The target is the phage tail assembly chaperone protein (TAC) from Eubacteriales.

Target sequence: MNKTFQWNGEKFYFSALEAETTRKFIPEATKTAKALEDYEKDVVGVGNLLSADDIIAECKIIDAFLDTILGEGAVEKMFKGYDLGERVAATQKLTHLNNAQVKEYGETASKGLFA

Starting nanobody: EVQLVESGGGVVQPGRSLRLSCAASGFTFRLYFMHWVRQAPGKGLEWIGNIDSQGITEYNPSLKSLVTISRDDSTNTLYLQMNSLRAEDTAIYYCARGNFFLGFPYIERLDYWGKGTLVTVSS

Backbone model:
């Protein structure tokens, strides 16, 4: 099972099946999603494009999530500036890693049942 | 306001191919996981697959060889290509958004849904 999340050559421990990760990942992802939705609805306004300040604000919301999951200071190592697309891509890569770990565990348990 | 509008459904003969579209508005489409889900008459929801902001797809294993999901971020449009259609593919096909930028592959975590488009595969 791959327990290494990697971005821009930086490596971070991540294990979807550890109790501490399970306690944090879904609740923090849910909180982050709501914060982004509230920001876009309440500050940006429906139908409006994101300003440079909006991009920075949304990057900071995602950064708090990533530092919580990957460890304090992770964002400082991963990113050089405020690029919202890059943060979204990194977060989605982390989600793919979580899903791959859960799937690998399920396949191992299923093979045990048939073997 | 988040809106998802599916189109391209209709009656099609078995063995044919069909491409469905989903027009998205009211959110920054290019950043989201987008999903396709279907529901056959009188049956439960069946997840088809998703696509992330980078174009990486994930599919229901039972449908993987039959479908292809793609997106066009310049037109805010999600696509489902279906090949070699059979009667059991008759269903309402829904486009759905993940519950935020961090989309998940499970149906219970999809926060906005379109109204669906009906595909009927009939001889």
């Amino acid at each position: 099972m791959n327990k290494t999340f990697q971005w821009n050559g930086e490596k971070f421990y991540f294990s979807a099946l550890e109790a501490e990760t399970t306690r944090k990942f879904i609740p923090e992802a849910t909180k982050t999603a709501k914060a982004l939705e509230d920001y876009e609805k309440d500050v940006v306004g429906v139908g409006n494009l994101l300003s440079a300040d909006d991009i920075i604000a949304e990057c900071k919301i995602i950064d708090a999530f990533l530092d919580t999951i990957l460890g304090e200071g992770a964002v400082e190592k991963m990113f050089k500036g405020y690029d919202l697309g890059e943060r979204v891509a990194a977060t989605q890569k982390l989600t793919h890693l979580n899903n791959a770990q859960v799937k690998e565990y399920g396949e191992t348990a299923s093979k045990g049942l048939f073997a | 306001e988040v809106q998802l509008v599916e189109s391209g459904g209709g009656v099609v003969q078995p063995g044919r191919s069909l491409r469905l579209s989903c027009a998205a508005s009211g959110f920054t489409f290019r950043l989201y996981f987008m999903h396709w889900v279907r529901q056959a008459p009188g049956k439960g929801l069946e997840w088809i697959g998703n696509i992330d902001s980078q174009g990486i797809t994930e599919y229901n294993p039972s449908l993987k060889s039959l479908v292809t999901i793609s997106r066009d971020d310049s037109t805010n449009t999600l696509y489902l290509q279906m090949n070699s259609l059979r009667a059991e593919d008759t269903a309402i096909y829904y486009c759905a958004r993940g519950n935020f930028f961090l989309g998940f592959p499970y149906i219970e975590r999809l926060d906005y849904w379109g109204k669906g488009t009906l595909v009927t595969v009939s001889s």

All structures here are computer models, and every effect on binding is predicted from them rather than measured.

## Mutant 1

Problem: The binder's F33, in CDR1, rests against target Q92, T95 and H96, while Q54, in CDR2, meets target A89. What does F33Y/Q54S do?

Solution: Predicted affinity falls, so the starting design remains the baseline. Y33 keeps only target Q92, and S54 leaves target A89. The binder also loses L31's backbone hydrogen bond to target Q92 and R97's salt bridge to target E37. Either substitution could be responsible.

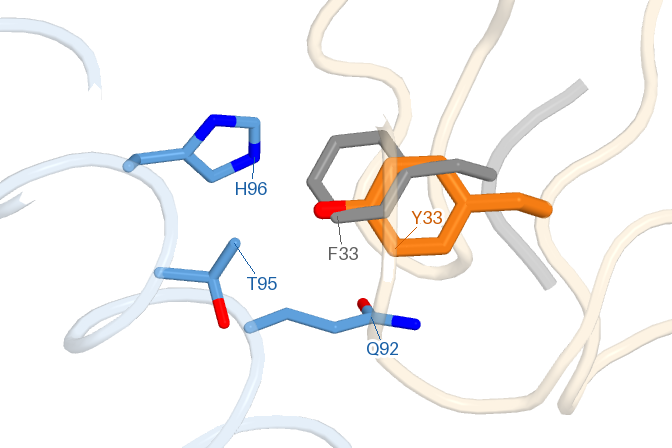
F33Y with target Q92, T95 and H96, showing the old side chain in gray, the new in orange and target residues in blue. Only one of the repeated predictions is pictured each time, with dashes for its possible hydrogen bonds; only those that persist from model to model count as bonds in the text.

## Mutant 2

Problem: L31Q/F33N/G103Y changes CDR1 residues contacting target L84, V88, Q92, T95 and H96, and a CDR3 glycine grazing target T95. How does it fare?

Solution: Predicted affinity falls sharply, and the binder cannot be placed reliably. Polar replacements may suit the largely nonpolar surface poorly, or the tyrosine may crowd it.

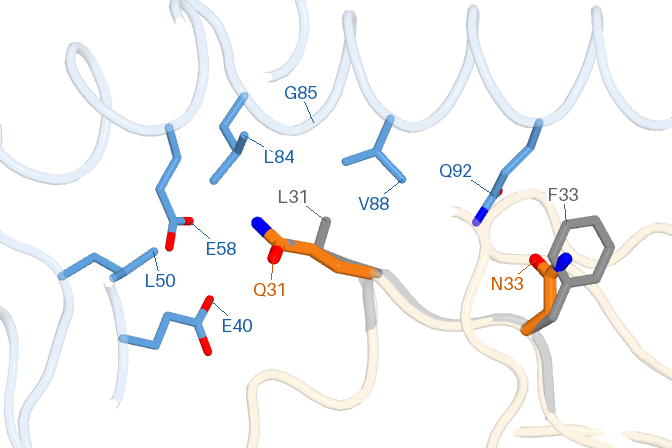
L31Q/F33N laid onto the baseline pose, with target E40, L50, E58, L84, G85, V88 and Q92.

## Mutant 3

Problem: F33L alone replaces the ring lying against target Q92, T95 and H96. What follows?

Solution: Predicted affinity rises, and F33L enters the baseline. L33 touches only target Q92, but the binder shifts, bringing its F101 against target A29 and Q92. This repacking may outweigh the loss of L31's hydrogen bond and R97's salt bridge.

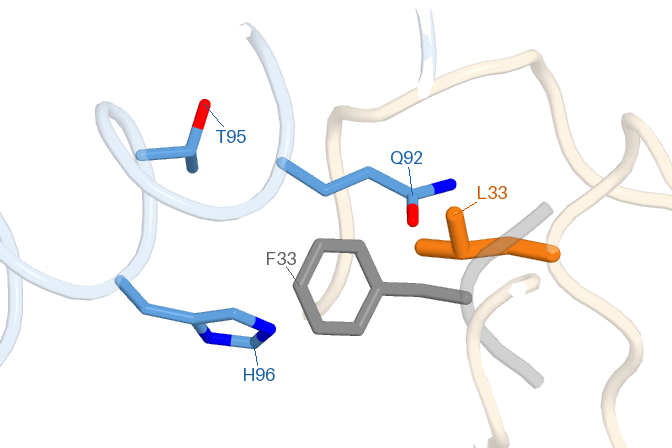
F33L with target Q92, T95 and H96.

## Mutant 4

Problem: In CDR3, F100 now contacts target L36, E58, L84, V88 and Q92, and F101 covers target A29, T32, A33, T91 and Q92. What about F100L/F101L?

Solution: Predicted affinity is lower. L100 retains only target L36, while L101 moves to target L36, I62 and V88. Together, the leucines probably cover these helices less fully.

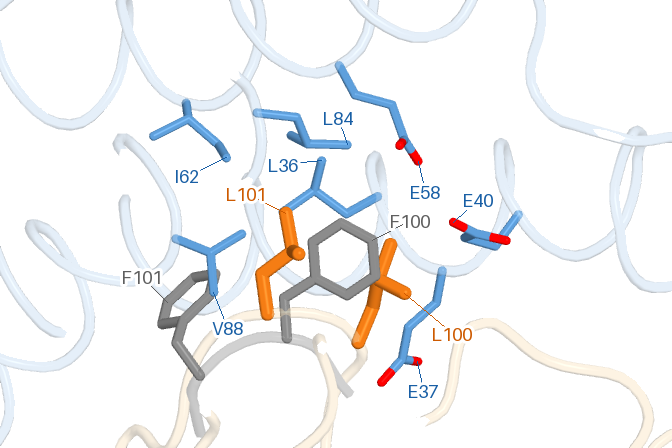
F100L/F101L with target L36, E37, E40, E58, I62, L84 and V88.

## Mutant 5

Problem: In CDR2, S53 hydrogen-bonds to target Q92, Q54 meets target A89, and E58 brushes target N99. How does S53T/Q54S/E58R compare?

Solution: Predicted affinity is far lower, with no dependable binding orientation. Threonine's extra methyl might disturb the hydrogen bonding, though its effect is not isolated.

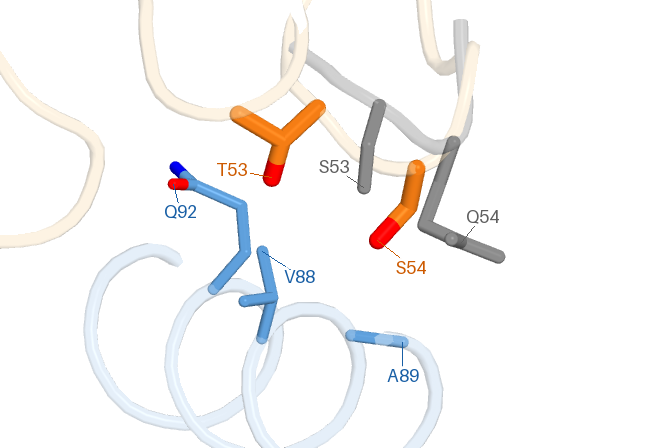
S53T/Q54S with target V88, A89 and Q92.

## Mutant 6

Problem: The binder's L31 sits against target L84 and V88. What happens with L31F?

Solution: Predicted affinity falls. F31 keeps both neighbors, but binder S53 loses its hydrogen bonds to target Q92. The larger ring probably nudges CDR2 out of position.

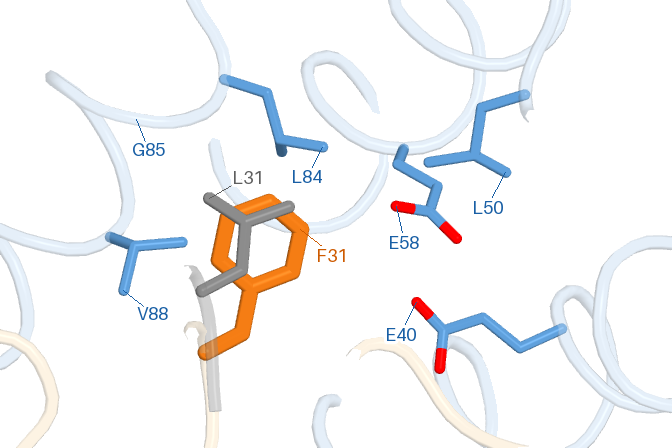
L31F with target E40, L50, E58, L84, G85 and V88.

## Mutant 7

Problem: In CDR3, L102 contacts target A29 and A33, and Y106 contacts target I26. What does L102N/Y106V do?

Solution: The pair has lower predicted affinity. N102 relocates to target T95 and H96, hydrogen-bonding to the histidine, while V106 finds no lasting partner. The new bond apparently cannot repay the lost hydrophobic contact.

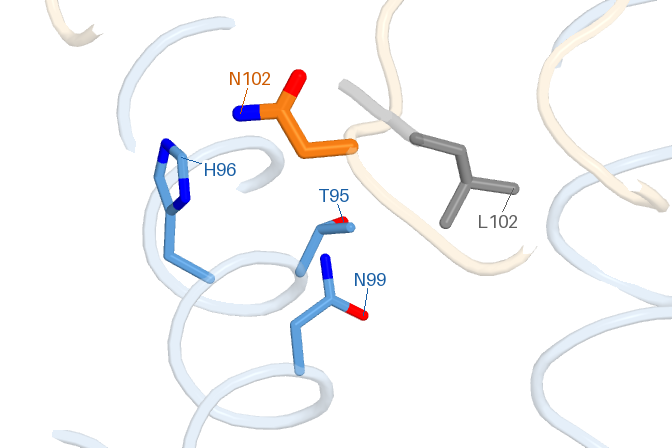
L102N with target T95, H96 and N99, the old binder laid onto the new pose.

## Mutant 8

Problem: The binder's G26, in CDR1, skims target G47 and N48. In CDR3, L102 meets target A29 and A33, and R109 forms a salt bridge with target E37. What about G26L/L102V/R109K?

Solution: Predicted affinity falls. L26 remains peripheral, and neither V102 nor K109 holds a contact, although binder R97 takes over the salt bridge. The shorter CDR3 side chains may lack the necessary reach.

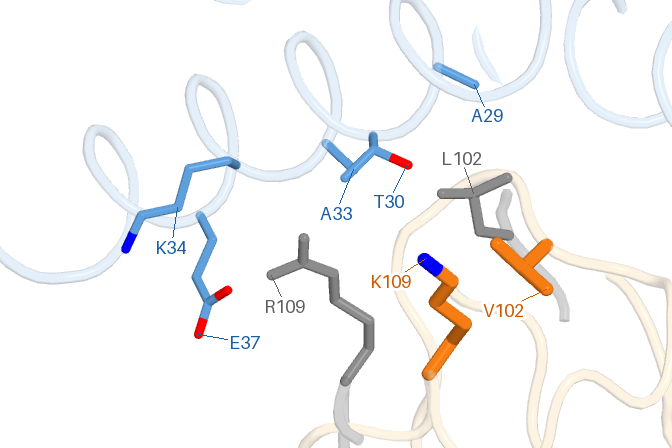
L102V/R109K with target A29, T30, A33, K34 and E37.

## Mutant 9

Problem: R30Q removes a CDR1 charge in light contact with target G85. What is the effect?

Solution: Predicted affinity is lower. Q30 has no steady partner, and the binder shifts, losing hydrogen bonds from Y32 to target E40 and from F100's backbone to target Q92. The arginine's faint contact does not explain this rearrangement.

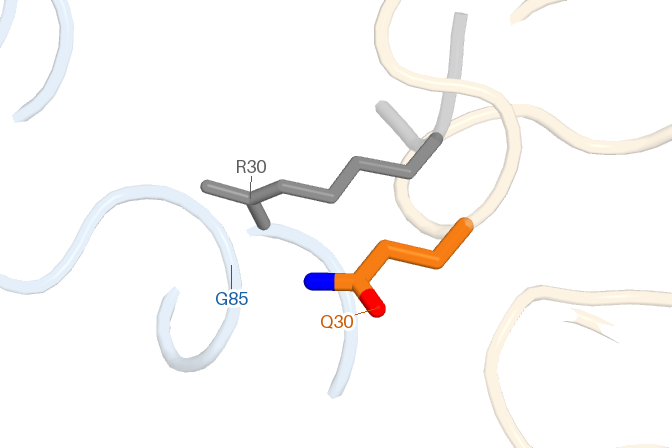
R30Q with target G85.

## Mutant 10

Problem: In CDR2, D52 touches target Q92 and hydrogen-bonds to target H96, while CDR3's R109 pairs with target E37. How does D52N/R109Y fare?

Solution: Predicted affinity falls steeply, and the binder's placement becomes uncertain. Removing both charges plausibly weakens two polar anchors at once.

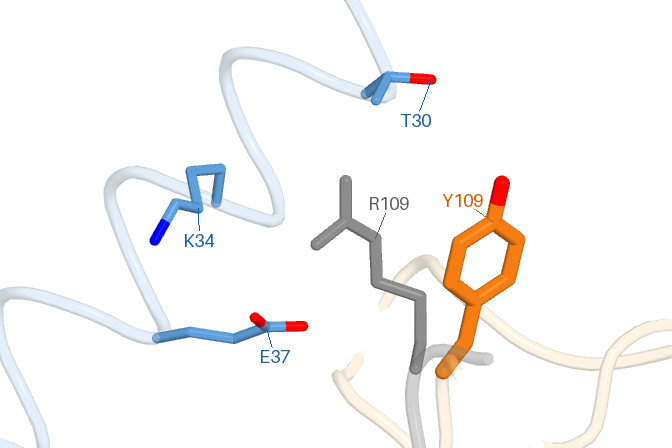
R109Y laid onto the baseline pose, with target T30, K34 and E37.

## Mutant 11

Problem: The binder's L31 and F100 share target L84 and V88, with F100 also reaching target L36, E58 and Q92. Its Y32 hydrogen-bonds to target E40. What follows from L31Y/Y32H/F100V?

Solution: Predicted affinity is lower. In a shifted pose, Y31 adds target G85 and a backbone hydrogen bond to target Q92. However, H32 loses target E40, and V100 keeps only target V88 and Q92. These losses may outweigh the gains.

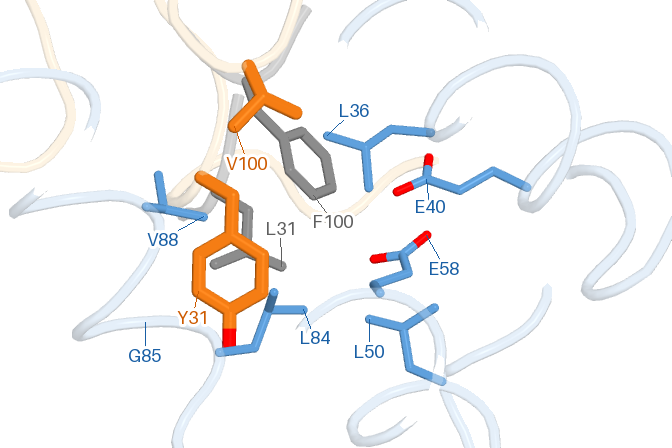
L31Y/F100V with target L36, E40, L50, E58, L84, G85 and V88.

## Mutant 12

Problem: R30Y/Y32W replaces the arginine grazing target G85 and the tyrosine bonded to target E40. Which way does the prediction go?

Solution: Predicted affinity falls. The binder moves, leaving Y30 without a stable contact and W32 only skimming target A33, L36, E37 and E40. Losing either the arginine or the tyrosine's hydrogen bond could account for this.

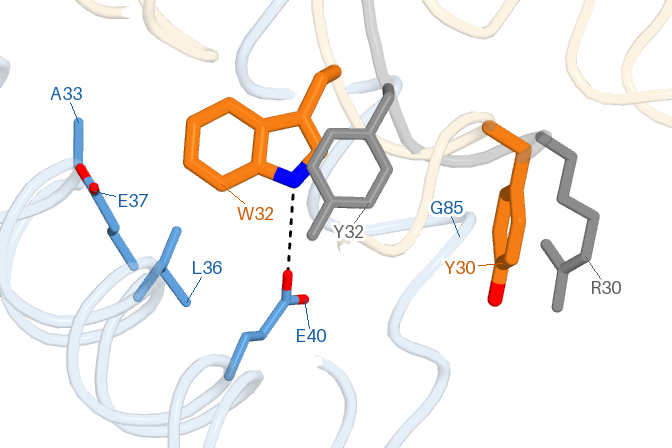
R30Y/Y32W with target A33, L36, E37, E40 and G85.

## Mutant 13

Problem: The binder's G26 lies at the edge of target G47 and N48, and its R109 pairs with target E37. What does G26E/R109N do?

Solution: Predicted affinity is much lower, and no convincing pose emerges. Adding an acid while removing an arginine may be unfavorable against the acidic target E37 and E40.

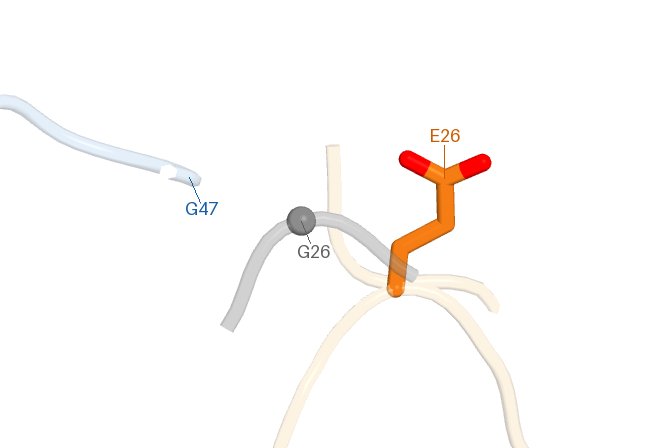
G26E with target G47.

## Mutant 14

Problem: The binder's L31 leans on target L84 and V88, while Y112, in CDR3, brushes target V46. How does L31K/Y112W compare?

Solution: Predicted affinity falls a long way, leaving no trustworthy pose. A charge against the hydrophobic patch is a likely cost, although the tryptophan may contribute.

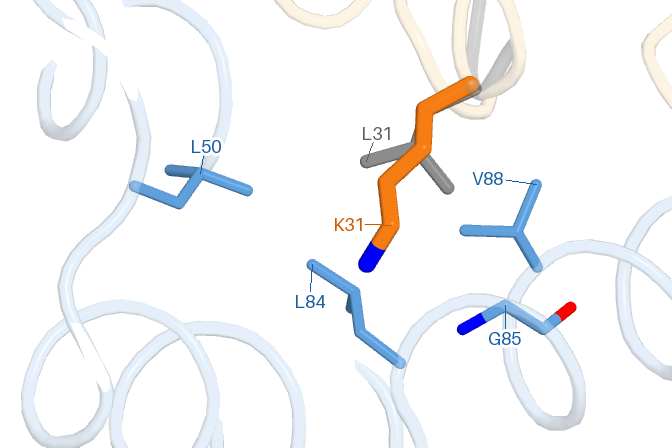
L31K laid onto the baseline pose, with target L50, L84, G85 and V88.

## Mutant 15

Problem: In CDR1, T28 grazes target L49 and L50, and L33 touches target Q92. In CDR3, F104 now has no steady partner. What about T28R/L33F/F104G?

Solution: Predicted affinity rises, and all three join the baseline. R28 lies along target L50, forms a salt bridge with target E40 and hydrogen-bonds to the backbone of target N48. The restored F33 regains target T95 and H96, and G104 brushes target N99. As the binder shifts, it recovers L31's hydrogen bond and R97's salt bridge but loses Y32's hydrogen bond. Arginine's reach and charge seem well suited here, though no single substitution can take the credit.

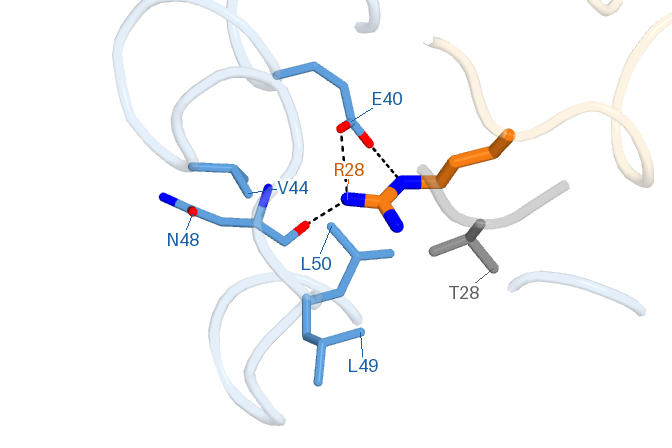
T28R with target E40, V44, N48, L49 and L50.

## Mutant 16

Problem: The binder's S53 hydrogen-bonds to target Q92 through both backbone and side chain, and its Y106 now skims target N99. What happens with S53L/Y106L?

Solution: Predicted affinity is far lower. L53 meets target V88 instead, and L106 holds no contact. Binder L31 loses its hydrogen bond, while Q54 and I56 leave target A89 and H96. A bulky residue with no hydroxyl probably dislodges CDR2, though Y106L may share the blame.

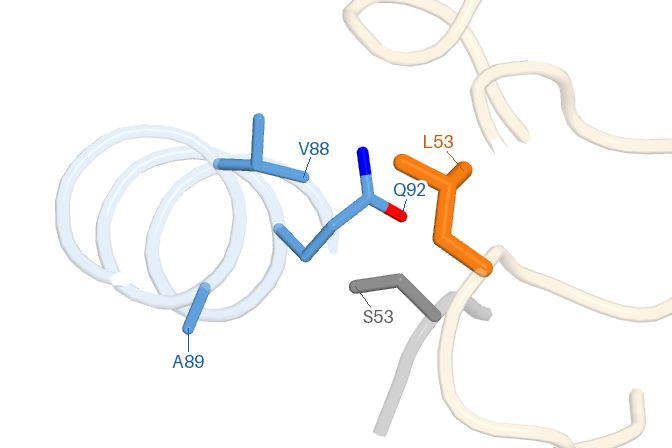
S53L with target V88, A89 and Q92.

## Mutant 17

Problem: P105, in CDR3, makes no lasting target contact. What does P105D do?

Solution: Predicted affinity is essentially unchanged, and the baseline keeps proline. D105 also stays clear of the target, which probably explains the tolerance.

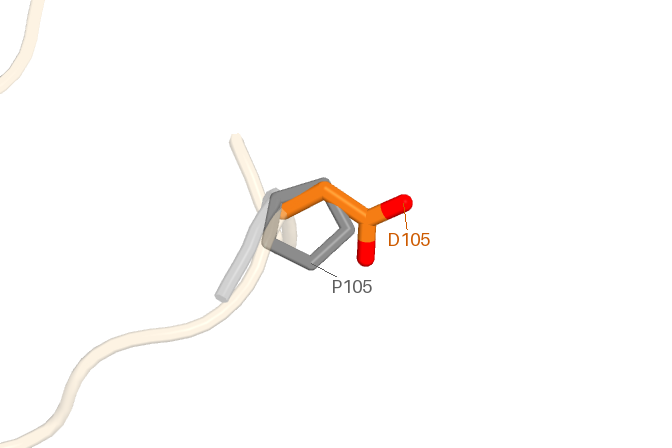
P105D, with no target residue close enough to draw.

## Mutant 18

Problem: In CDR3, N99 rests on target A33, while F100 touches target L36 and hydrogen-bonds through its backbone to target Q92. How does N99D/F100I fare?

Solution: Predicted affinity is higher, and both substitutions are kept. D99 only grazes target T30 and A33, whereas I100 settles against target A33 and V88 and preserves the backbone bond. Binder F33 gives up target T95. Isoleucine may fit better between the helices, but the aspartate could also contribute.

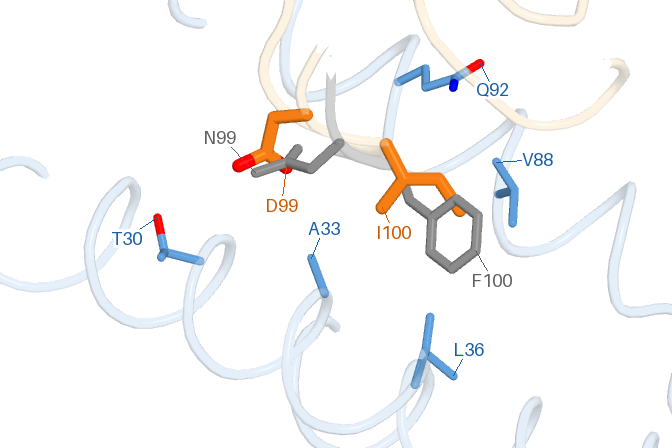
N99D/F100I with target T30, A33, L36, V88 and Q92.

## What the predictions favor

Mutant 18 is the best design overall. It differs from the start by T28R/N99D/F100I/F104G, and its predicted affinity is far higher.

Final sequence: EVQLVESGGGVVQPGRSLRLSCAASGFRFRLYFMHWVRQAPGKGLEWIGNIDSQGITEYNPSLKSLVTISRDDSTNTLYLQMNSLRAEDTAIYYCARGDIFLGGPYIERLDYWGKGTLVTVSS

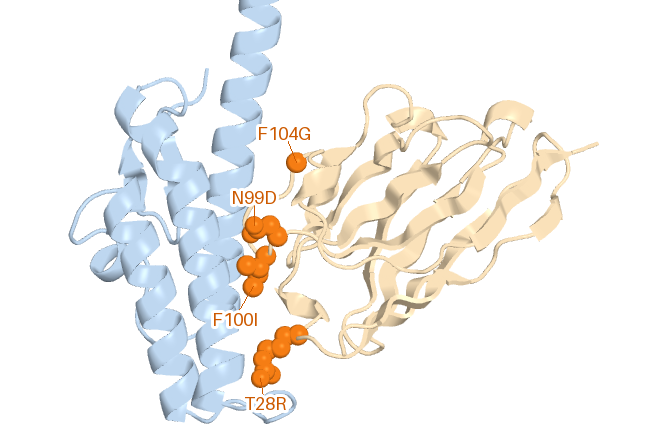
The final complex, with the target in pale blue, the binder in pale orange and side chains that differ from the start as orange spheres.

The predictions favor a hydrophobic CDR3 against the target's helices. Binder I100 meets target A33 and V88, the ring of F101 spans target A29, T32, A33, L36, I62, V88 and T91, and L102 covers target F25, I26 and A29. In CDR1, leucine is the favored residue at position 31, beside target V88, while position 33 accepts leucine or phenylalanine depending on the surrounding sequence.

Target Q92 is the polar hub, hydrogen-bonded by the binder's small S53 and the backbones of L31 and I100. Nearby, binder D52 bonds to target H96, and arginines at binder positions 28 and 97 pair with target E40 and E37.

The predictions argue against extra bulk at binder position 31 and against replacing R30. With less certainty, because these substitutions come in combination, they also disfavor polar or charged residues at 31, larger residues at 53, shorter or polar residues at 102, and removal of an arginine that pairs with a target glutamate.